Stepwise mutation of a minibinder against a Parapedobacter DUF4286 protein

The target was a DUF4286 domain-containing protein from Parapedobacter.

Target sequence: MYLYNVTIITEDDIREIVRQHIEEHLKHYREATASVALLELLDSPHEGTTYCLQLRAAHNEEIALFQQQYLAPIQAFANQQHTGKVLFFDSVMKYLSSY

Starting binder sequence: MTFEEVLDIMQRLYDAGGNVEESRPLPGGSSAVFSVEYAFEDGELYVYLYLRFFQRDGEILKHRLKEPATRDLRKYIPIFVEFFPKDVRAMQ

The predicted pose of the binder on its target:
């Protein structure tokens, strides 16, 4: 079981446009062994708006599929339309324990 | 490891200007691996910054920044290190 987190930091003046594009690319996301959520980080250590995409996946293959089919188009659009204003970090984490 | 130690390693590896990697042992048999890698994708050169953590049974975290190699990442590296999940850093 894996958690794939994508941190998306955007300037405040484009936060709604960026959110709408993320949601548009994800509205038809459906996988039997994975789920994705869009979150906003309320206690961000950095200026601007911070969103997180969190994919919970059974296998690495769902992460690779998500990166190629969903994340890459979202990031390409943001870089094309808002050059230098949107920053992406991603992390793959393995679940060790759940309580 | 402290934020400043991680930041210093990542900045130094990025400033080296090529494929580089550096490992650090951590308590409990864990380790951290820091790397900068360059690769072509669809005719464009990209730079990848990695922070990776391993426990004895394998990799438990891989944190990544990917950008075109033409971009200067120096202003992004502190942000990349800051957004490394604090709880994951404390998992050692």
């Amino acid at each position: 079981m894996y958690l794939y987190n994508v941190t998306i930091i955007t300037e405040d003046d484009i936060r709604e446009i960026v959110r709408q594009h993320i949601e548009e690319h994800l509205k038809h996301y459906r996988e039997a062994t994975a789920s994705v959520a869009l979150l906003e980080l309320l206690d961000s250590p950095h200026e601007g708006t911070t969103y997180c995409l969190q994919l919970r996946a059974a296998h690495n293959e769902e992460i690779a599929l998500f990166q190629q089919q969903y994340l890459a188009p979202i990031q390409a659009f943001a870089n094309q339309q808002h050059t230098g204003k949107v920053l992406f970090f991603d992390s793959v984490m393995k679940y060790l324990s759940s309580y | 490891m402290t934020f400043e130690e991680v930041l210093d390693i990542m900045q130094r590896l990025y400033d080296a200007g090529g494929n580089v990697e550096e490992s650090r042992p951590l308590p409990g048999g864990s380790s951290a691996v820091f790397s900068v890698e360059y690769a072509f994708e669809d005719g464009e050169l990209y730079v990848y910054l990695y922070l990776r953590f391993f426990q004895r049974d394998g990799e438990i975290l891989k944190h990544r920044l990917k950008e075109p190699a033409t971009r200067d990442l120096r202003k992004y590296i502190p942000i990349f290190v800051e957004f490394f999940p604090k709880d994951v850093r404390a998992m050692q």

All structures and changes in binding described here were predicted by computation, not measured.

The first step introduced I79->K and P85->R into the binder's second helix. I79 had rested against target H46, L87 and F89, while P85 grazed target S91 and M93. Predicted binding was essentially unchanged, and the starting design remained the current lead. K79 lost target L87 and R85 found no steady partner, but new contacts from binder K86, D87 and M91 may have compensated.

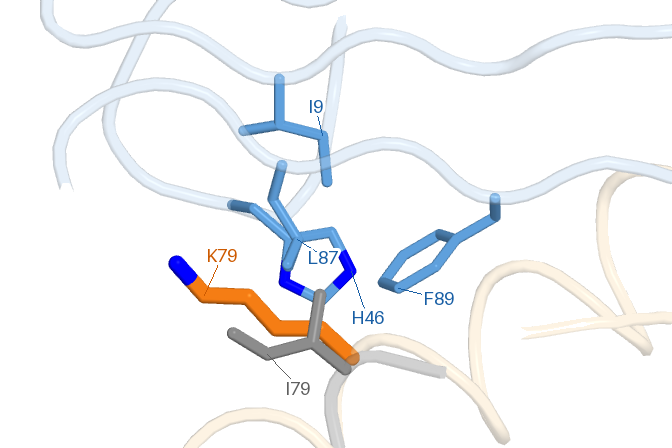
I79->K near target I9, H46, L87 and F89, with the old side chain gray, the new one orange and target residues blue. Here and below, any dashes link polar atoms that lie close in one sampled model; the description keeps to bonds found in a majority of the models.

Step 2 combined L61->K, in the binder's fourth strand, with E82->I and F83->I in the helix. L61 had touched target M93, E82 target P45, and F83 target T7, I9, H46, T50 and F89. Predicted affinity was lower, and the variant was dropped. K61 still reached target M93, but I82 only brushed its partner and I83 had no steady contact, suggesting that isoleucine could not span the space the ring had filled.

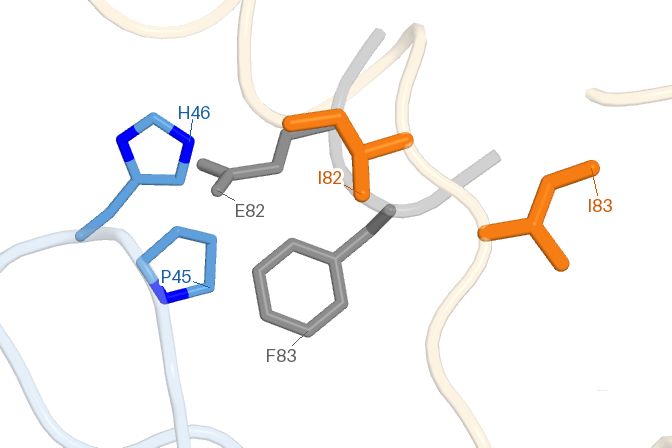
F83->I and E82->I near target P45 and H46, with the old binder superimposed on the new pose.

Step 3 made E82->Y, F83->H and P85->L, replacing helix residues that lay against target P45, against the patch around target T7 and F89, and loosely near target S91 and M93, respectively. Predicted binding improved, and this design became the current lead. Y82 covered target P45 and H46, while H83 hydrogen-bonded to that same histidine. L85 made no lasting contact, but binder D87 and M91 now reached target M93, and D87 hydrogen-bonded to target S91. The broader helix contact probably helped, though no single mutation could be credited.

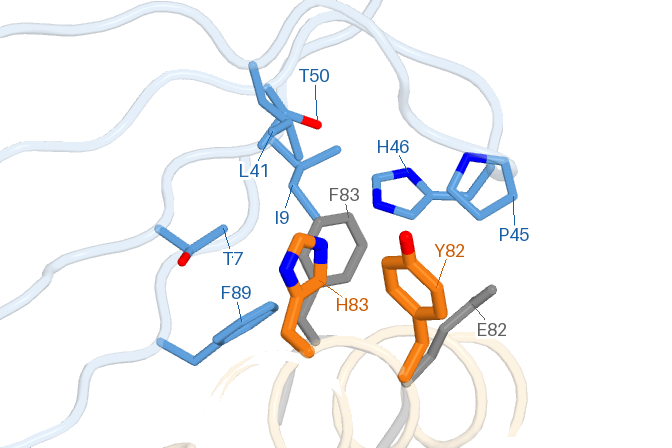
F83->H and E82->Y among target T7, P45, H46 and F89.

In step 4 the mutations were A32->V, I60->V and Y82->H. A32, in the second strand, had no steady target contact; I60, in the fourth, shared a backbone hydrogen bond with target K94 and touched target L96; Y82 covered target P45 and H46. The modelled interface deteriorated sharply. V60 preserved its contacts and V32 gained none, but H82 lost target H46, and binder H63 and D87 lost their hydrogen bonds to target S91. These losses may explain the decline.

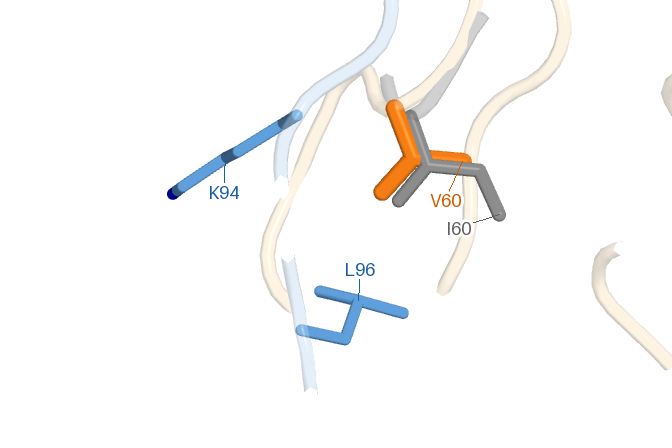
I60->V beside target K94 and L96.

Step 5 paired H63->D in the fourth strand with M91->I near the helix end. H63 had touched target F89 and hydrogen-bonded to target S91, and M91 lay against target M93. The pair was predicted to weaken binding. D63 kept the hydrogen bond but not the aromatic contact, and binder I91 and D87 both drew back from target M93, so poorer packing was the likely cost.

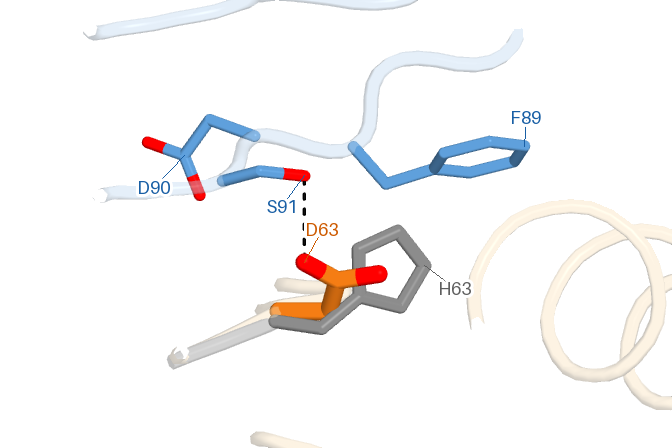
H63->D beside target F89, D90 and S91.

Step 6 tested H63->R, H83->F and D87->H. Each original side chain had made a hydrogen bond, H63 and D87 to target S91 and H83 to target H46. Predicted binding was greatly reduced. R63 retained its bond but left target F89; F83 touched target L41 and H46, and H87 only target M93. The lost polar and aromatic contacts could each have contributed.

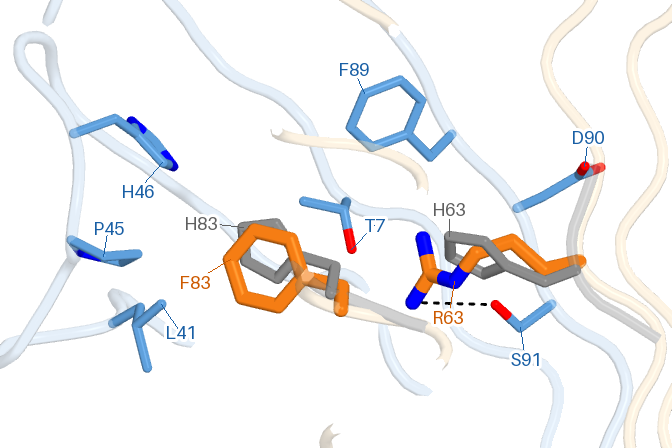
H83->F and H63->R among target L41, H46, F89 and S91.

H63->R recurred in step 7, alongside L65->A and I79->R. All three original residues had leaned on target F89, with L65 also meeting target L87 and I79 target H46. Predicted affinity was much lower. R63 hydrogen-bonded to target T7 and S91, and R79 to the backbone of target E47, but of the three only A65 still touched target F89. Binder I60 also lost target L96, and binder H83 its hydrogen bond. New polar contacts apparently could not replace hydrophobic packing.

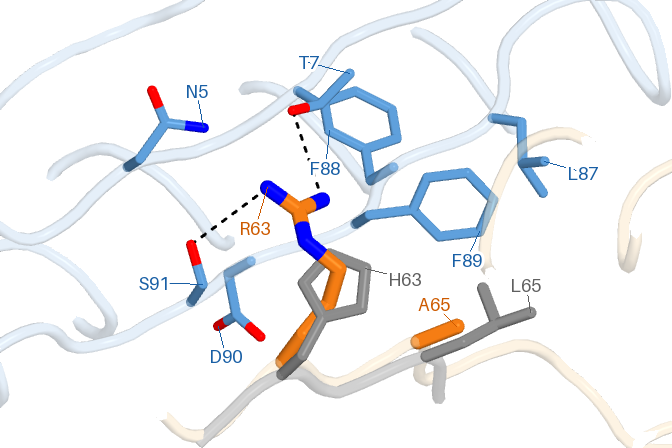
H63->R and L65->A near target T7, L87, F89 and S91.

Step 8 comprised I60->D, F80->M and Y82->V. I60 had adjoined target K94 and L96, while in the helix F80 met target F89 and Y82 met target P45 and H46. Predicted binding fell steeply, and the binder could not be placed reliably. No new contacts could be assigned, although a charge beside a leucine and the removal of two rings were plausible liabilities.

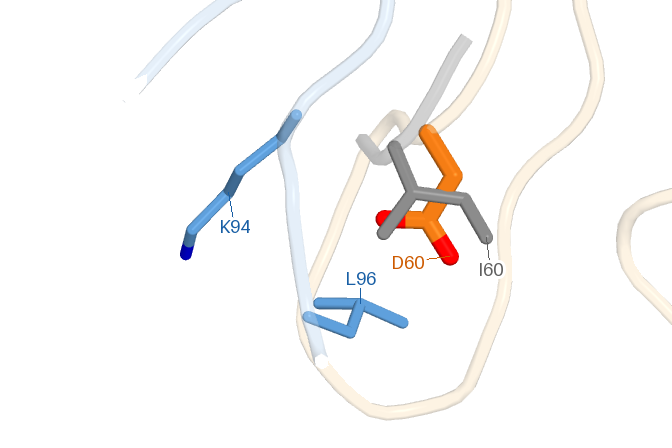
I60->D with target K94 and L96.

Step 9 placed E59->W and I60->Y side by side in the fourth strand, where E59 had grazed target K94 and I60 had paired with its backbone. These mutations were predicted to weaken binding severely. W59 made no stable contact, and Y60 lost both the backbone hydrogen bond and target L96. The bulky rings may have kept the strands from lying together.

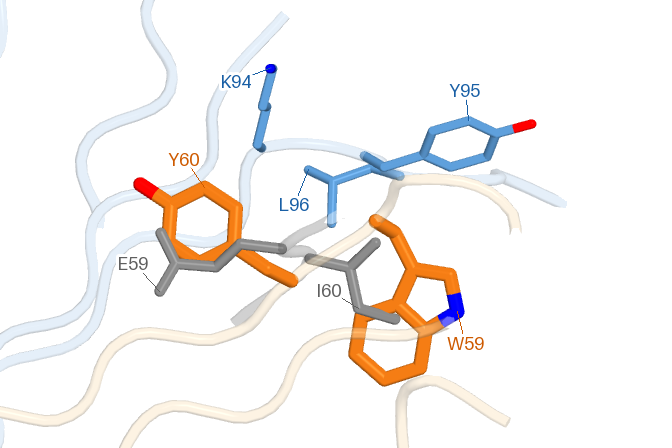
I60->Y and E59->W near target K94, Y95 and L96.

Step 10 brought I60->R, K66->E and F80->R. I60 and F80 had contacted target L96 and F89, respectively, and K66, in the fourth strand, skimmed target Q75. Predicted affinity was far lower, with no dependable model of the complex. Contacts therefore offered no explanation, but charged side chains presumably suited the two hydrophobic sites poorly.

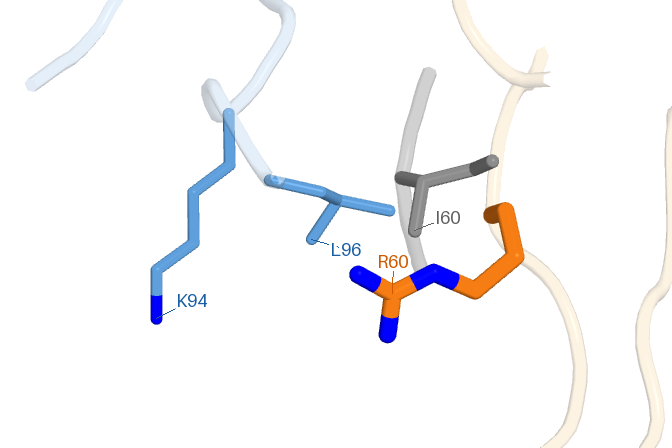
I60->R with target K94 and L96.

In step 11, H63->Q, Y82->Q and M91->Q replaced residues that had engaged target F89 and S91, target P45 and H46, and target M93, respectively. Predicted binding was reduced. Q63 kept its neighbours without the hydrogen bond, Q82 lost target H46, and Q91 made only glancing contacts; binder D87 also lost its bond to target S91. Flexible, polar glutamine seemed a poor substitute for this set of ring and nonpolar side chains.

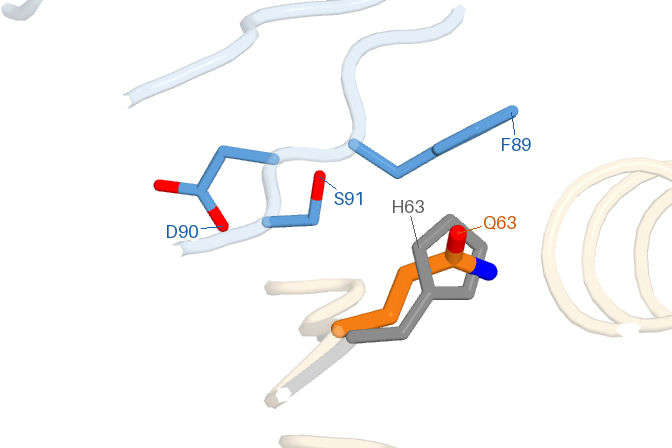
H63->Q beside target F89, D90 and S91.

Step 12 altered the helix with I79->V and M91->R. I79 had sat against target H46 and F89, and M91 against target M93. The modelled interface deteriorated markedly, leaving the step 3 design as the current lead. V79 kept its partners and added target I9, whereas R91 scarcely reached target M93, binder D87 lost that residue, and the hydrogen bonds to target S91 vanished. This pattern suggested the arginine as the likelier cause.

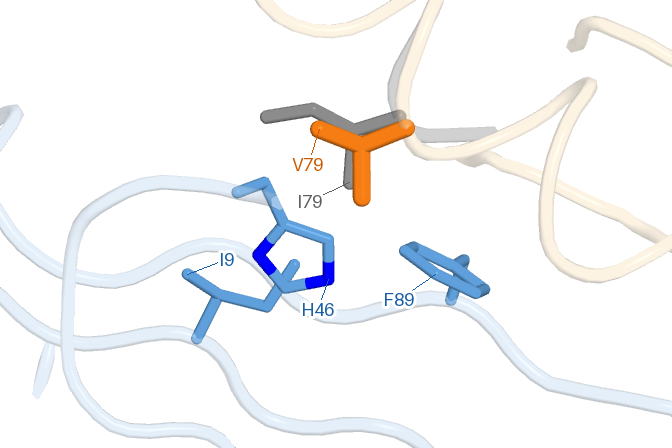
I79->V among target I9, H46 and F89.

Step 13 introduced E59->L, D87->F and M91->L. E59 had brushed target K94, D87 had hydrogen-bonded to target S91, and both D87 and M91 touched target M93. Predicted affinity was much higher, and all three mutations were carried forward. F87 spread across target N5, S91 and M93, L91 stayed on the methionine, and L59 had no steady partner. An aromatic face over this part of the target's sheet probably outweighed the lost hydrogen bond, although its effect was not isolated.

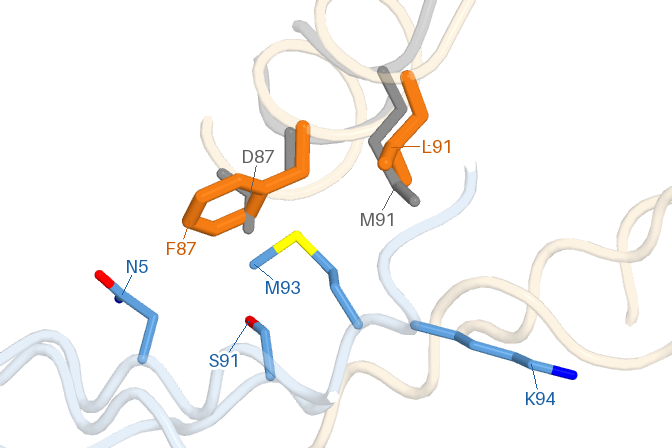
D87->F and M91->L near target N5, S91, M93 and K94.

Step 14 combined M10->L, in the first helix, with H83->F. M10 had no steady target contact, while H83 hydrogen-bonded to target H46 and touched target F89. The pair was predicted to strengthen binding and entered the current lead. L10 stayed off the interface, and F83 nestled among target T7, L41, T50, C52 and F89. This fuller packing was the likely benefit. The same mutation had reached less of the patch in step 6, so its value may depend on neighbouring binder residues.

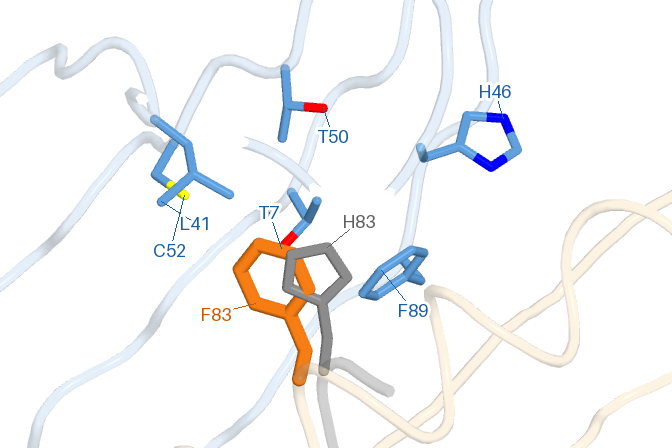
H83->F among target T7, L41, H46, T50, C52 and F89.

Step 15 tested E67->A, I79->P and F87->N. E67, in the fourth strand, had touched target L87; I79 met target I9, P45, H46 and F89; F87 covered target N5, S91 and M93. Predicted binding was strongly reduced. A67 lost contact, P79 kept only target I9 and H46, and N87 only target M93. Reduced packing was the probable cause, and proline, lacking a backbone amide hydrogen, may also have disturbed the helix.

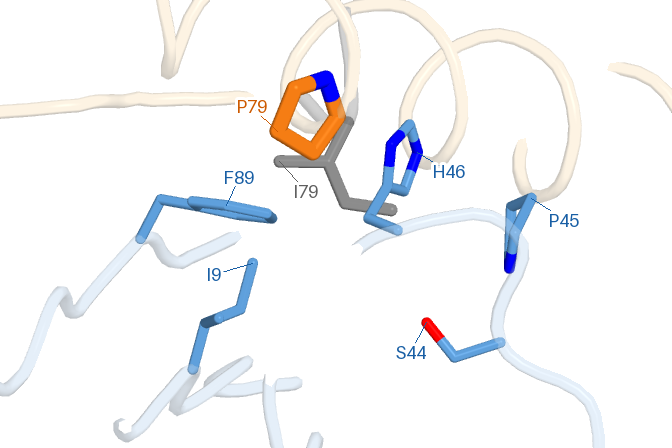
I79->P near target I9, P45, H46 and F89.

Step 16 made E67->D, F87->M and L91->K. E67 had rested on target L87, while F87 and L91 shared target M93. Predicted affinity dropped sharply, and no reliable binding arrangement emerged. Without contacts to inspect, the loss of the ring and a charge beside the target methionine remained only possible explanations.

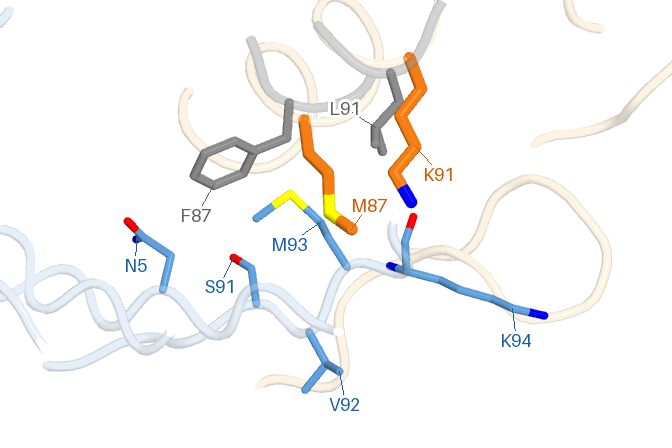
F87->M and L91->K near target N5, S91 and M93, with the variant superimposed on the earlier design's pose.

The best design was that of step 14, with predicted binding greatly improved over the start. It carried M10->L, E59->L, E82->Y, P85->L, D87->F and M91->L, with the original F83 restored.

Final binder sequence: MTFEEVLDILQRLYDAGGNVEESRPLPGGSSAVFSVEYAFEDGELYVYLYLRFFQRDGLILKHRLKEPATRDLRKYIPIFVYFFLKFVRALQ

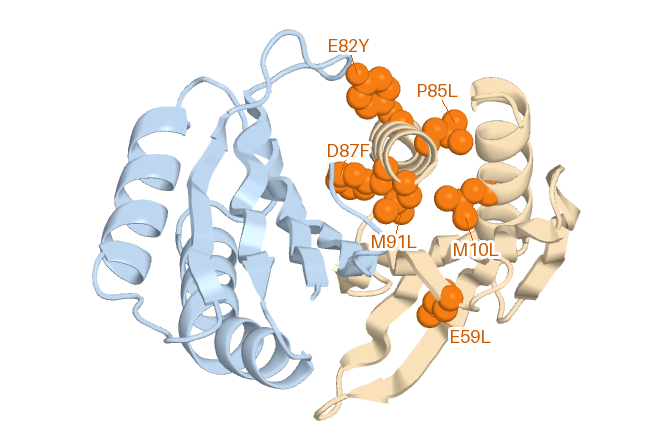
The final complex, with the target pale blue, the binder pale orange and side chains differing from the start as orange spheres.

Overall, the predictions favored a binder that paired a strand with the target's sheet and laid a hydrophobic helix face beside it. Binder I60, K62 and R64 made backbone hydrogen bonds to target K94, V92 and D90, and R64 added a salt bridge to that aspartate. Along this strand, the favored side chains were aliphatic at 60, 61 and 65, with histidine at 63 to reach both target F89 and S91. Farther along, binder E67 and Y76 met target L87, and binder R71 hydrogen-bonded to the backbone of target G84 and V86.

On the helix, the predictions favored I79 and F80 against target F89, Y82 on target P45, F83 in the patch around target T7, and F87 with L91 over target M93. They disfavored combinations that put a charge or bulky ring at binder position 60, replaced the rings at 80, 82, 83 or 87 with non-aromatic side chains, or introduced proline at 79 or a polar residue at 91. Because every step changed several residues, these preferences remained inferences about individual positions.